Mutating a nanobody against a PLAT domain-containing protein

The target, a PLAT domain-containing protein from Bacteroidota: MIIRFFDHENPTEYKKVINLKVQIEGIDGDYVNETITAFTDSIAIPVKVTEDITSFKLIINGNDQDDTNDNEDVFDLNYIREDVFVSRSCGYKTLYYDVTTSLINDNDNWIRSIETVKDPQDILNQNSDHVKIFH

The starting nanobody: QVQLVESGGGLVQPGGSLRLSCVDSRSILRNAVKNWYRQAPGKERELVAALAKDGDTYYADSVKGRFTISRDNAKNTVYLQMRDLKPEDTAVYYCNLFGGLVFGDDPWGQGTQVTVSS

The predicted pose of the binder on its target:
Amino acid sequence: MIIRFFDHENPTEYKKVINLKVQIEGIDGDYVNETITAFTDSIAIPVKVTEDITSFKLIINGNDQDDTNDNEDVFDLNYIREDVFVSRSCGYKTLYYDVTTSLINDNDNWIRSIETVKDPQDILNQNSDHVKIFH
Amino acid sequence: QVQLVESGGGLVQPGGSLRLSCVDSRSILRNAVKNWYRQAPGKERELVAALAKDGDTYYADSVKGRFTISRDNAKNTVYLQMRDLKPEDTAVYYCNLFGGLVFGDDPWGQGTQVTVSS
């Protein structure tokens, strides 16, 4: 899945995120699989292949050396999955249909809004953007 | 897997200058974001400078006006020019190439030590 970051005040303009951490909700509701990207206006992130929902935690921490001051937001990705046969050697590929997003509002959001690029939005490849984040 | 080699660190007096180099020996991610991080003892790594694909730059507030990130595409090298060095700039400096998210274990190399001491 490809996410593109935009300026909330200038919505047609890209706005890079600084020192972004991404986590995915695991089995016990804990957020796991932390990764970092430094300075970018787009990311490619995995979507769960075994469940109909993926919950992401996105944490920005520009120059803050104290994780307790990190600004974090959570959003849910809801979809319909279809596994398609690729080949005997590659097995199955998961396709995602009717993708929707839900930002969890905690009154301290660094994300102002989130939407899909298309309606309906599918995730079939990584050749184009799927989700817009305004901040 | 990208192989990055940092060099140019050393001991310098306050107010001095150093230029760090980072060589991408495999040239795999030419269009990737070029970054410098640093880690002081007992602290977390912090982003110091970044050079985006479009040539846009980011600097940490603590280094703005003193540090300059640049690249030489012919040499597959990213530089961090550090001027007016202060004791608080003492850290191990790491370069990295993030074209997007990197999922997995520690993507960091050995780094290069910078020590600013009178």

Residues are numbered sequentially along each chain, not by an antibody scheme. The site combined target strands carrying Val22, Thr35, Thr37 and Ile43 to Ile45 with loops carrying Lys16, Ile18, Asn19, Ala38 and Phe39. At the start, the binder's CDR2 faced target Lys16 and Phe39, its framework and CDR1 met Ala38, and its CDR3 lay along the strands.

All structures and effects on binding described here came from a prediction model, not from laboratory measurement. Each variant was made from, and compared with, the best design so far, called the working design.

1. The first variant combined A52Y in CDR2 with F103I in CDR3. Ala52 had rested against target Lys16 and Phe39, and Phe103 against target Thr35 and Pro46. The pair was predicted to bind worse and was dropped. No reliable binding position emerged. Tyrosine may have been too bulky for alanine's place, but the two effects could not be separated.

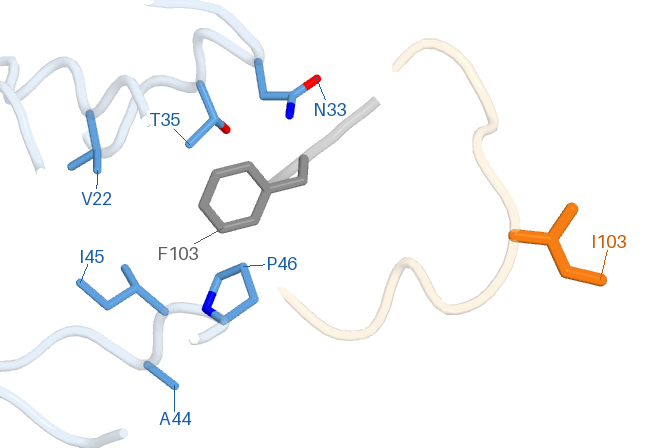
F103I overlaid on the earlier pose near target Thr35 and Pro46, with the old side chain gray, the new one orange and target residues blue. Dashes in these pictures mark polar contacts in a single prediction; the text goes by what most predictions agree on, which may be fewer bonds.

2. D105T replaced a CDR3 aspartate that had no lasting contact with the target. Predicted binding was essentially unchanged, and the starting design stayed. The threonine found no partner either, so the charge here seemed to matter little by itself.

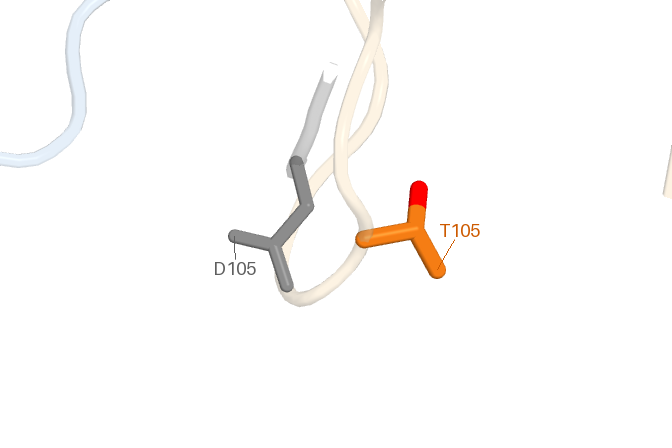
D105T, with no target residue near enough to be drawn.

3. D56T and Y59V both altered CDR2. Asp56 had formed a salt bridge with target Lys16 and leaned on Phe39, while Tyr59 had no regular partner. The mutations were predicted to destabilize the complex and were discarded. The binder could not be placed with confidence. Losing the charge pair was a plausible cause, although Y59V may have contributed.

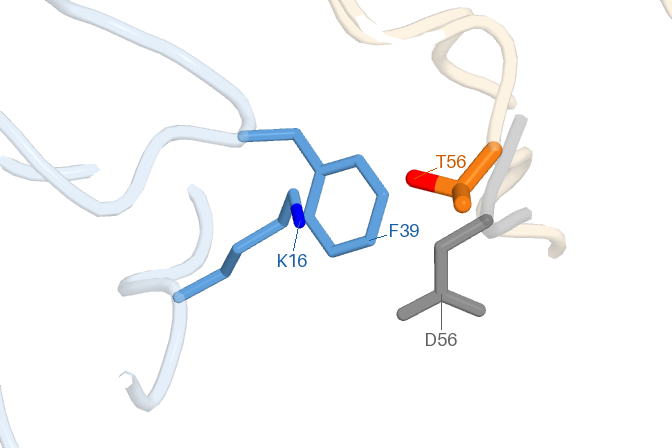
D56T beside target Lys16 and Phe39.

4. L101R put a long, positively charged side chain in CDR3, where leucine had lain against target Thr35 and Ile45. This variant was predicted to bind far better and became the working design. The binder shifted, and Arg101 only grazed target Ala44. Binder Gly100 gained a backbone-to-backbone hydrogen bond with Ala44, Phe98 reached target Ile43, and Asp54 came near the like charge of target Asp41. The benefit probably came from reseating the loop, perhaps because arginine tolerates solvent better than leucine.

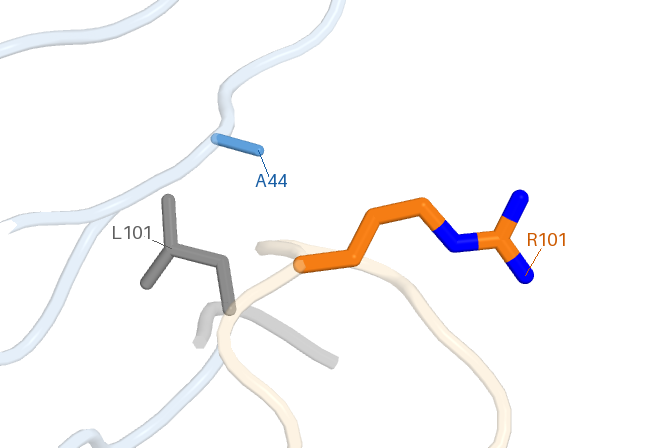
L101R near target Ala44, with the old binder overlaid on the new pose.

5. F98Y and R101W came next. Phe98 had been in contact with target Thr35, Thr37 and Ile43, and Arg101 lightly with Ala44. The model predicted a large destabilization, and neither was kept. In a shifted pose, Tyr98 met target Thr37 and Thr40, while Trp101 spread over target Val22, Ile24, Thr35, Ile45 and Pro46. Hydrogen bonds to target Asn19 and Thr35 appeared, but Gly100 lost its bond to Ala44 and binder Val102 left target Val22. Broad hydrophobic contact apparently could not make up for the displaced loop.

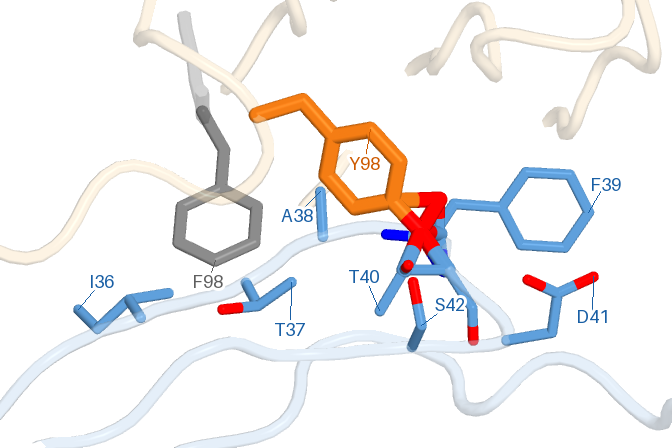
F98Y among target Thr37, Thr40 and their neighbours.

6. D105T was paired with D106T, removing adjacent CDR3 charges that had no steady target partners. Predicted binding was worse, so the working design stayed. Neither threonine engaged the target. Binder Phe103 lost touch with target Gln23, and Asp54 moved away from target Asp41. These small changes did not clearly explain the result.

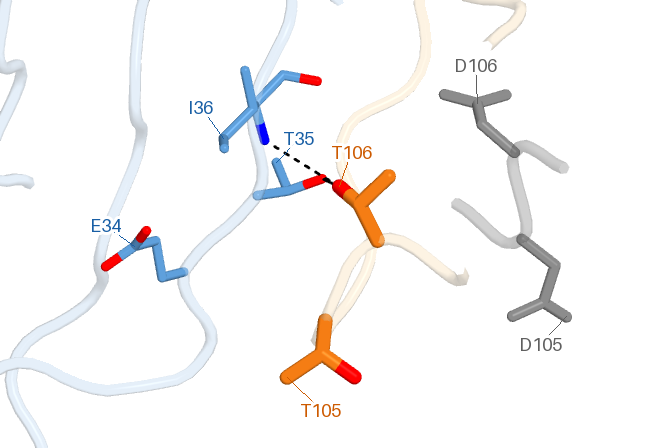
D105T and D106T near target Glu34, Thr35 and Ile36, with the old binder overlaid on the new pose.

7. D106T alone replaced just one of those unpartnered aspartates. It was predicted to leave the complex about as stable as before and was not adopted. Thr106 brushed target Thr35, and Asp54 again drew away from target Asp41, so easing that possible repulsion brought no evident gain.

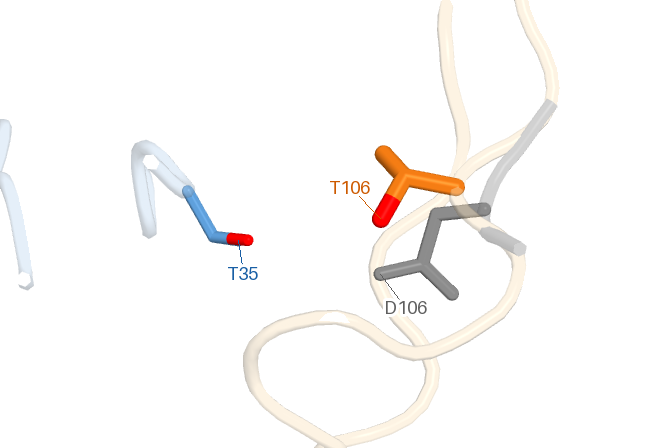
D106T next to target Thr35.

8. N35S in CDR1 was combined with D106T. Asn35 had sat against target Ala38, while Asp106 had no stable contact. Together they were predicted to stabilize the complex, and both entered the working design. Ser35 scarcely reached Ala38 and Thr106 had no partner, but framework Tyr37 gained a hydrogen bond to target Asn19. Since D106T alone had been neutral, serine was the likelier contributor, perhaps by letting the framework settle closer.

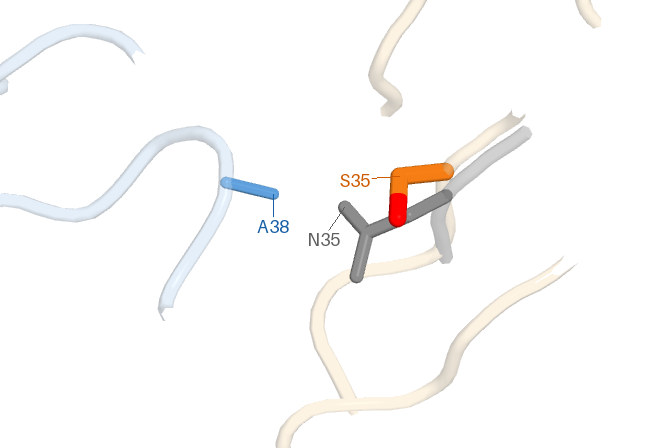
N35S beside target Ala38.

9. V33I enlarged a CDR1 residue touching target Phe39, and G100D added a side chain where the backbone bonded to target Ala44. Predicted binding hardly changed, and the pair was left out. Ile33 also reached target Thr40, while Phe98 traded target Thr35 and Ile43 for Ile36 and Ala38. Asp100 kept the Ala44 bond, which evidently did not require glycine.

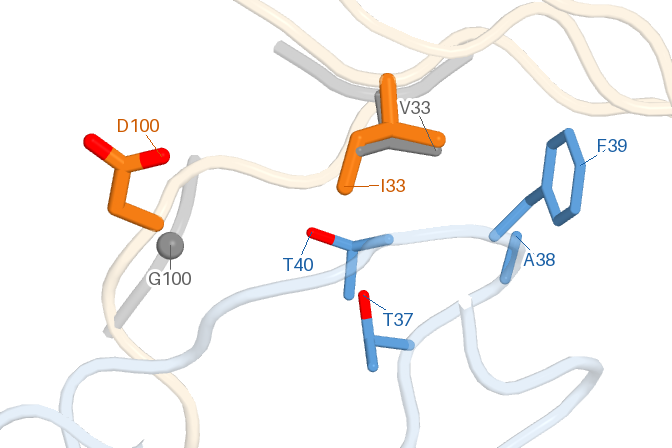
V33I and G100D with target Thr37, Ala38, Phe39 and Thr40.

10. D56G and F98V shortened two side chains. Asp56 had engaged target Lys16 and Phe39, and Phe98 had covered target Thr35, Thr37 and Ile43. The variant was predicted to bind worse and was set aside. Gly56 had no salt bridge and only skimmed Phe39, Val98 retained just Thr37, and binder Phe103 lost target Gln23 and Glu34. Either mutation could have been responsible.

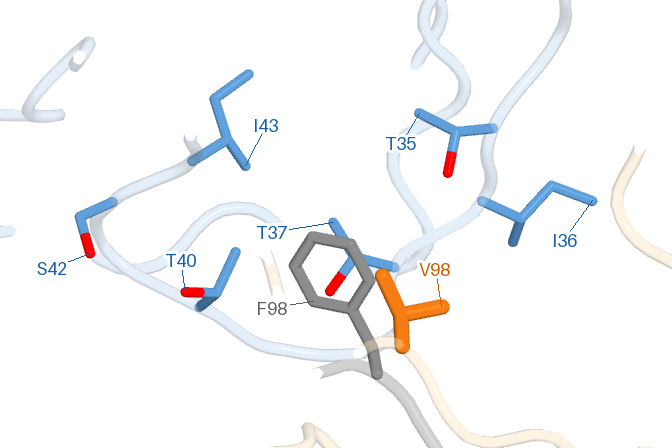
F98V facing target Thr35, Thr37 and Ile43.

11. F98I came with F103G. Phe98 had spanned target Thr35, Thr37 and Ile43. Phe103 had touched target Val22 to Ile24, Asn33, Glu34 and Pro46, with a backbone hydrogen bond to Thr35. A less stable complex was predicted, so both were rejected. Ile98 reached only Thr37, and Gly103 kept only the backbone bond. Binder residues 104 to 106 formed new hydrogen bonds with target Glu34 and Thr35, which seemingly did not offset the lost packing.

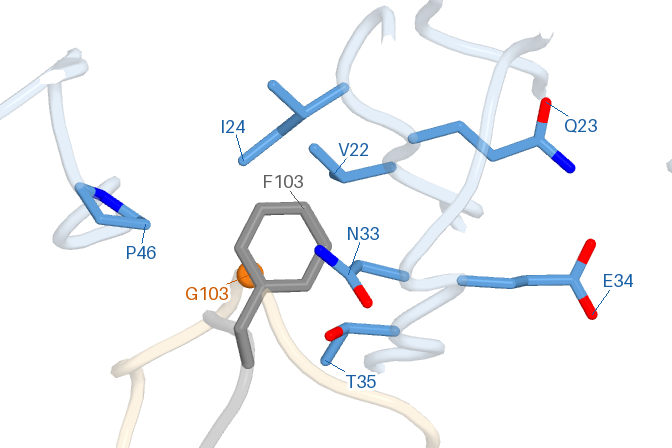
F103G with target Val22, Ile24, Glu34, Thr35 and Pro46.

12. F103G by itself removed the same ring from its broad patch between target Val22, Glu34 and Pro46. The prediction showed no real change in binding, and the working design stood. Gly103 still bonded to target Thr35 through its backbone. The ring therefore seemed dispensable despite its many contacts, pointing to F98I as the main liability in variant 11.

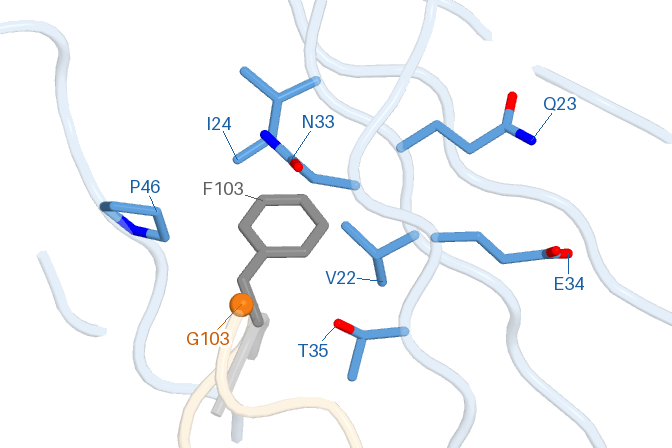
F103G alone, near target Val22, Glu34, Thr35 and Pro46.

13. Y58G was tested together with F103G. Tyr58 in CDR2 had lain against target Ile18 and Phe39, and Phe103 on the patch just described. This combination was predicted to bind far worse and was not retained. The model found no dependable pose. Because F103G alone had been tolerated, losing Tyr58 was the probable cause.

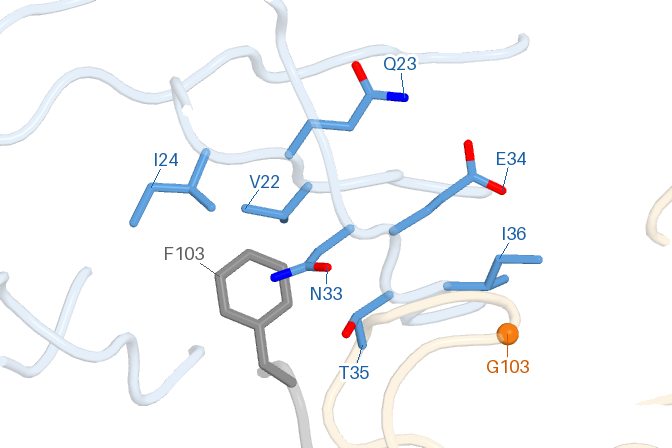
F103G overlaid on the earlier pose near target Val22, Glu34 and Thr35.

14. Y58S alone exchanged the ring contacting target Ile18 and Phe39 for a small polar side chain. It was predicted to destabilize the complex severely and was discarded. Again the binder's position was uncertain. Serine offered a hydroxyl but could hardly cover those hydrophobic residues, suggesting that the ring was what mattered.

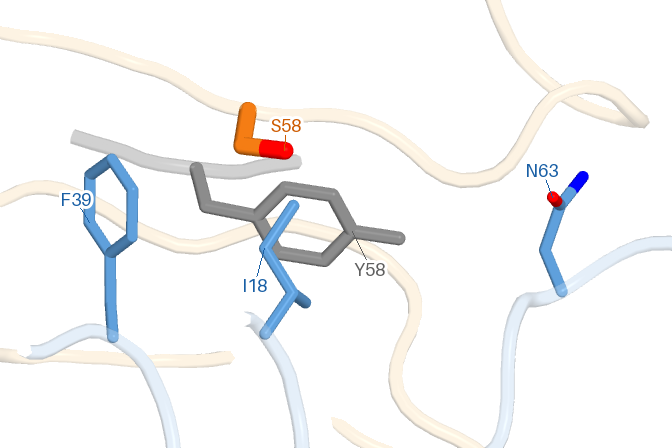
Y58S with target Ile18, Phe39 and Asn63.

15. Y58H and F103N changed the same two positions, the rings that had met target Ile18 and Phe39 and the patch around target Val22. The variant was predicted to bind better and became the working design. His58 preserved both contacts, consistent with a need for a flat ring. Asn103 kept only the backbone bond to target Thr35, but Gly104 added another, and Thr106 bonded to the backbone of target Ile36. Closer polar pairing along this strand may have helped, though neither mutation was tested alone.

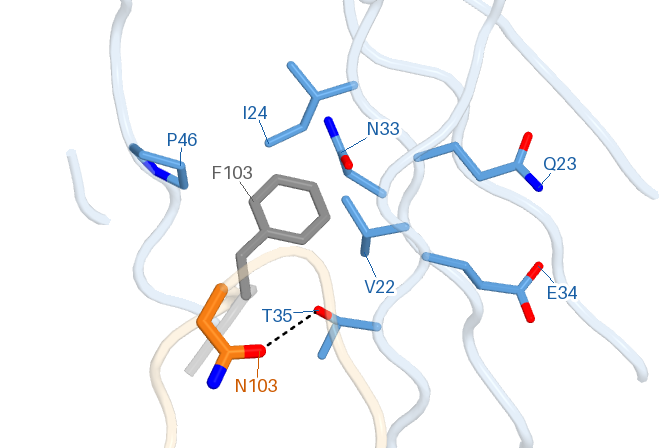
F103N near target Val22, Glu34, Thr35 and Pro46.

16. S35N restored the original CDR1 residue, and D54T removed a CDR2 charge. Ser35 had lightly touched target Ala38, while Asp54 had formed a salt bridge with target Lys16 close to Asp41. Predicted binding was much worse, and both were dropped. No trustworthy pose remained. The salt bridge may have outweighed any repulsion from Asp41, but reversing N35S could also have hurt.

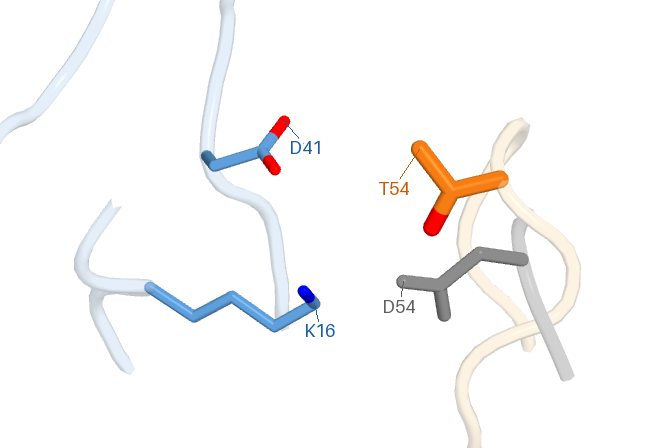
D54T with target Lys16 and Asp41.

17. R101L and V102A altered the middle of CDR3. Arg101 by now hydrogen-bonded to target Gln126. Val102 had nestled among target Val22, Thr35, Ile43, Ile45 and Pro46, with a backbone bond to Ala44. The pair was predicted to destabilize the complex greatly and was not kept. Leu101 just brushed Thr35, Ala102 touched only Thr35, and Phe98 exchanged target Ile43 for Ile36. The loop had probably lost both a hydrophobic anchor and its backbone alignment, with each mutation's share unknown.

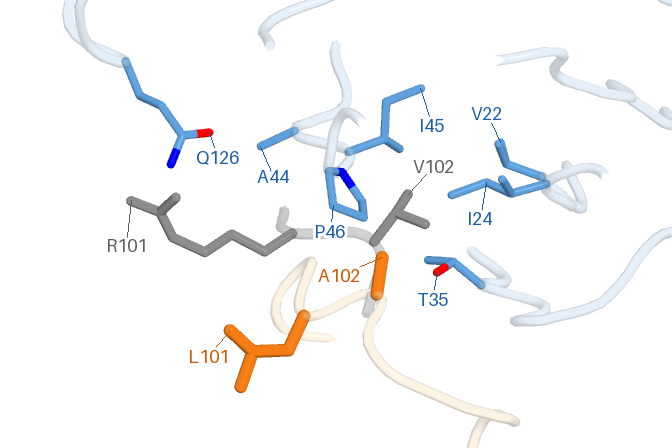
R101L and V102A near target Val22, Thr35, Ala44, Ile45 and Gln126.

18. D56W placed a large aromatic residue where aspartate had paired with target Lys16 and touched Phe39. It was predicted to bind far worse, leaving the working design unchanged. The complex could not be modelled with confidence. Crowding was possible, but loss of the negative charge was common to all the replacements tried here.

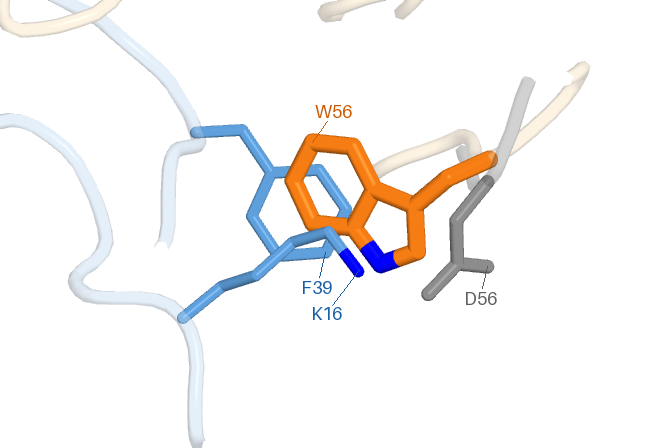
D56W overlaid on the earlier pose beside target Lys16 and Phe39.

The best design overall was variant 15, carrying N35S, Y58H, L101R, F103N and D106T. It had a confidently modelled interface and was predicted to bind far better than the starting nanobody.

Its sequence: QVQLVESGGGLVQPGGSLRLSCVDSRSILRNAVKSWYRQAPGKERELVAALAKDGDTHYADSVKGRFTISRDNAKNTVYLQMRDLKPEDTAVYYCNLFGGRVNGDTPWGQGTQVTVSS

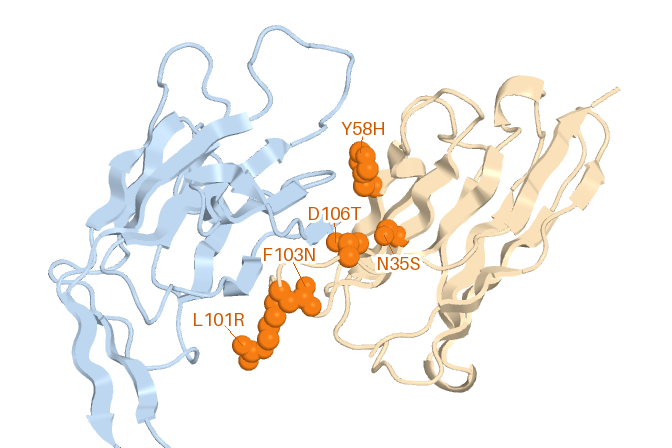
The final complex, with the target pale blue, the binder pale orange and side chains that differ from the start shown as orange spheres.

Around target Lys16, Ile18 and Phe39, the predictions favored aspartates at binder positions 54 and 56 and a ring, histidine or tyrosine, at 58. Near target Ala38 and Asn19, they favored small Ser35 alongside the hydrogen-bonding Tyr37. Along the target strands, they favored Phe98 and Val102 for hydrophobic packing, arginine at 101, and CDR3 backbone hydrogen bonds to Ala44 and Thr35. Position 103 needed no large side chain in the shifted pose.

The changes to avoid were shrinking residue 58 to glycine or serine and putting tryptophan at 56. On the weaker evidence of paired mutations, the predictions also disfavored losing either CDR2 aspartate, enlarging Ala52, replacing Phe98, trimming Val102 or making 101 hydrophobic.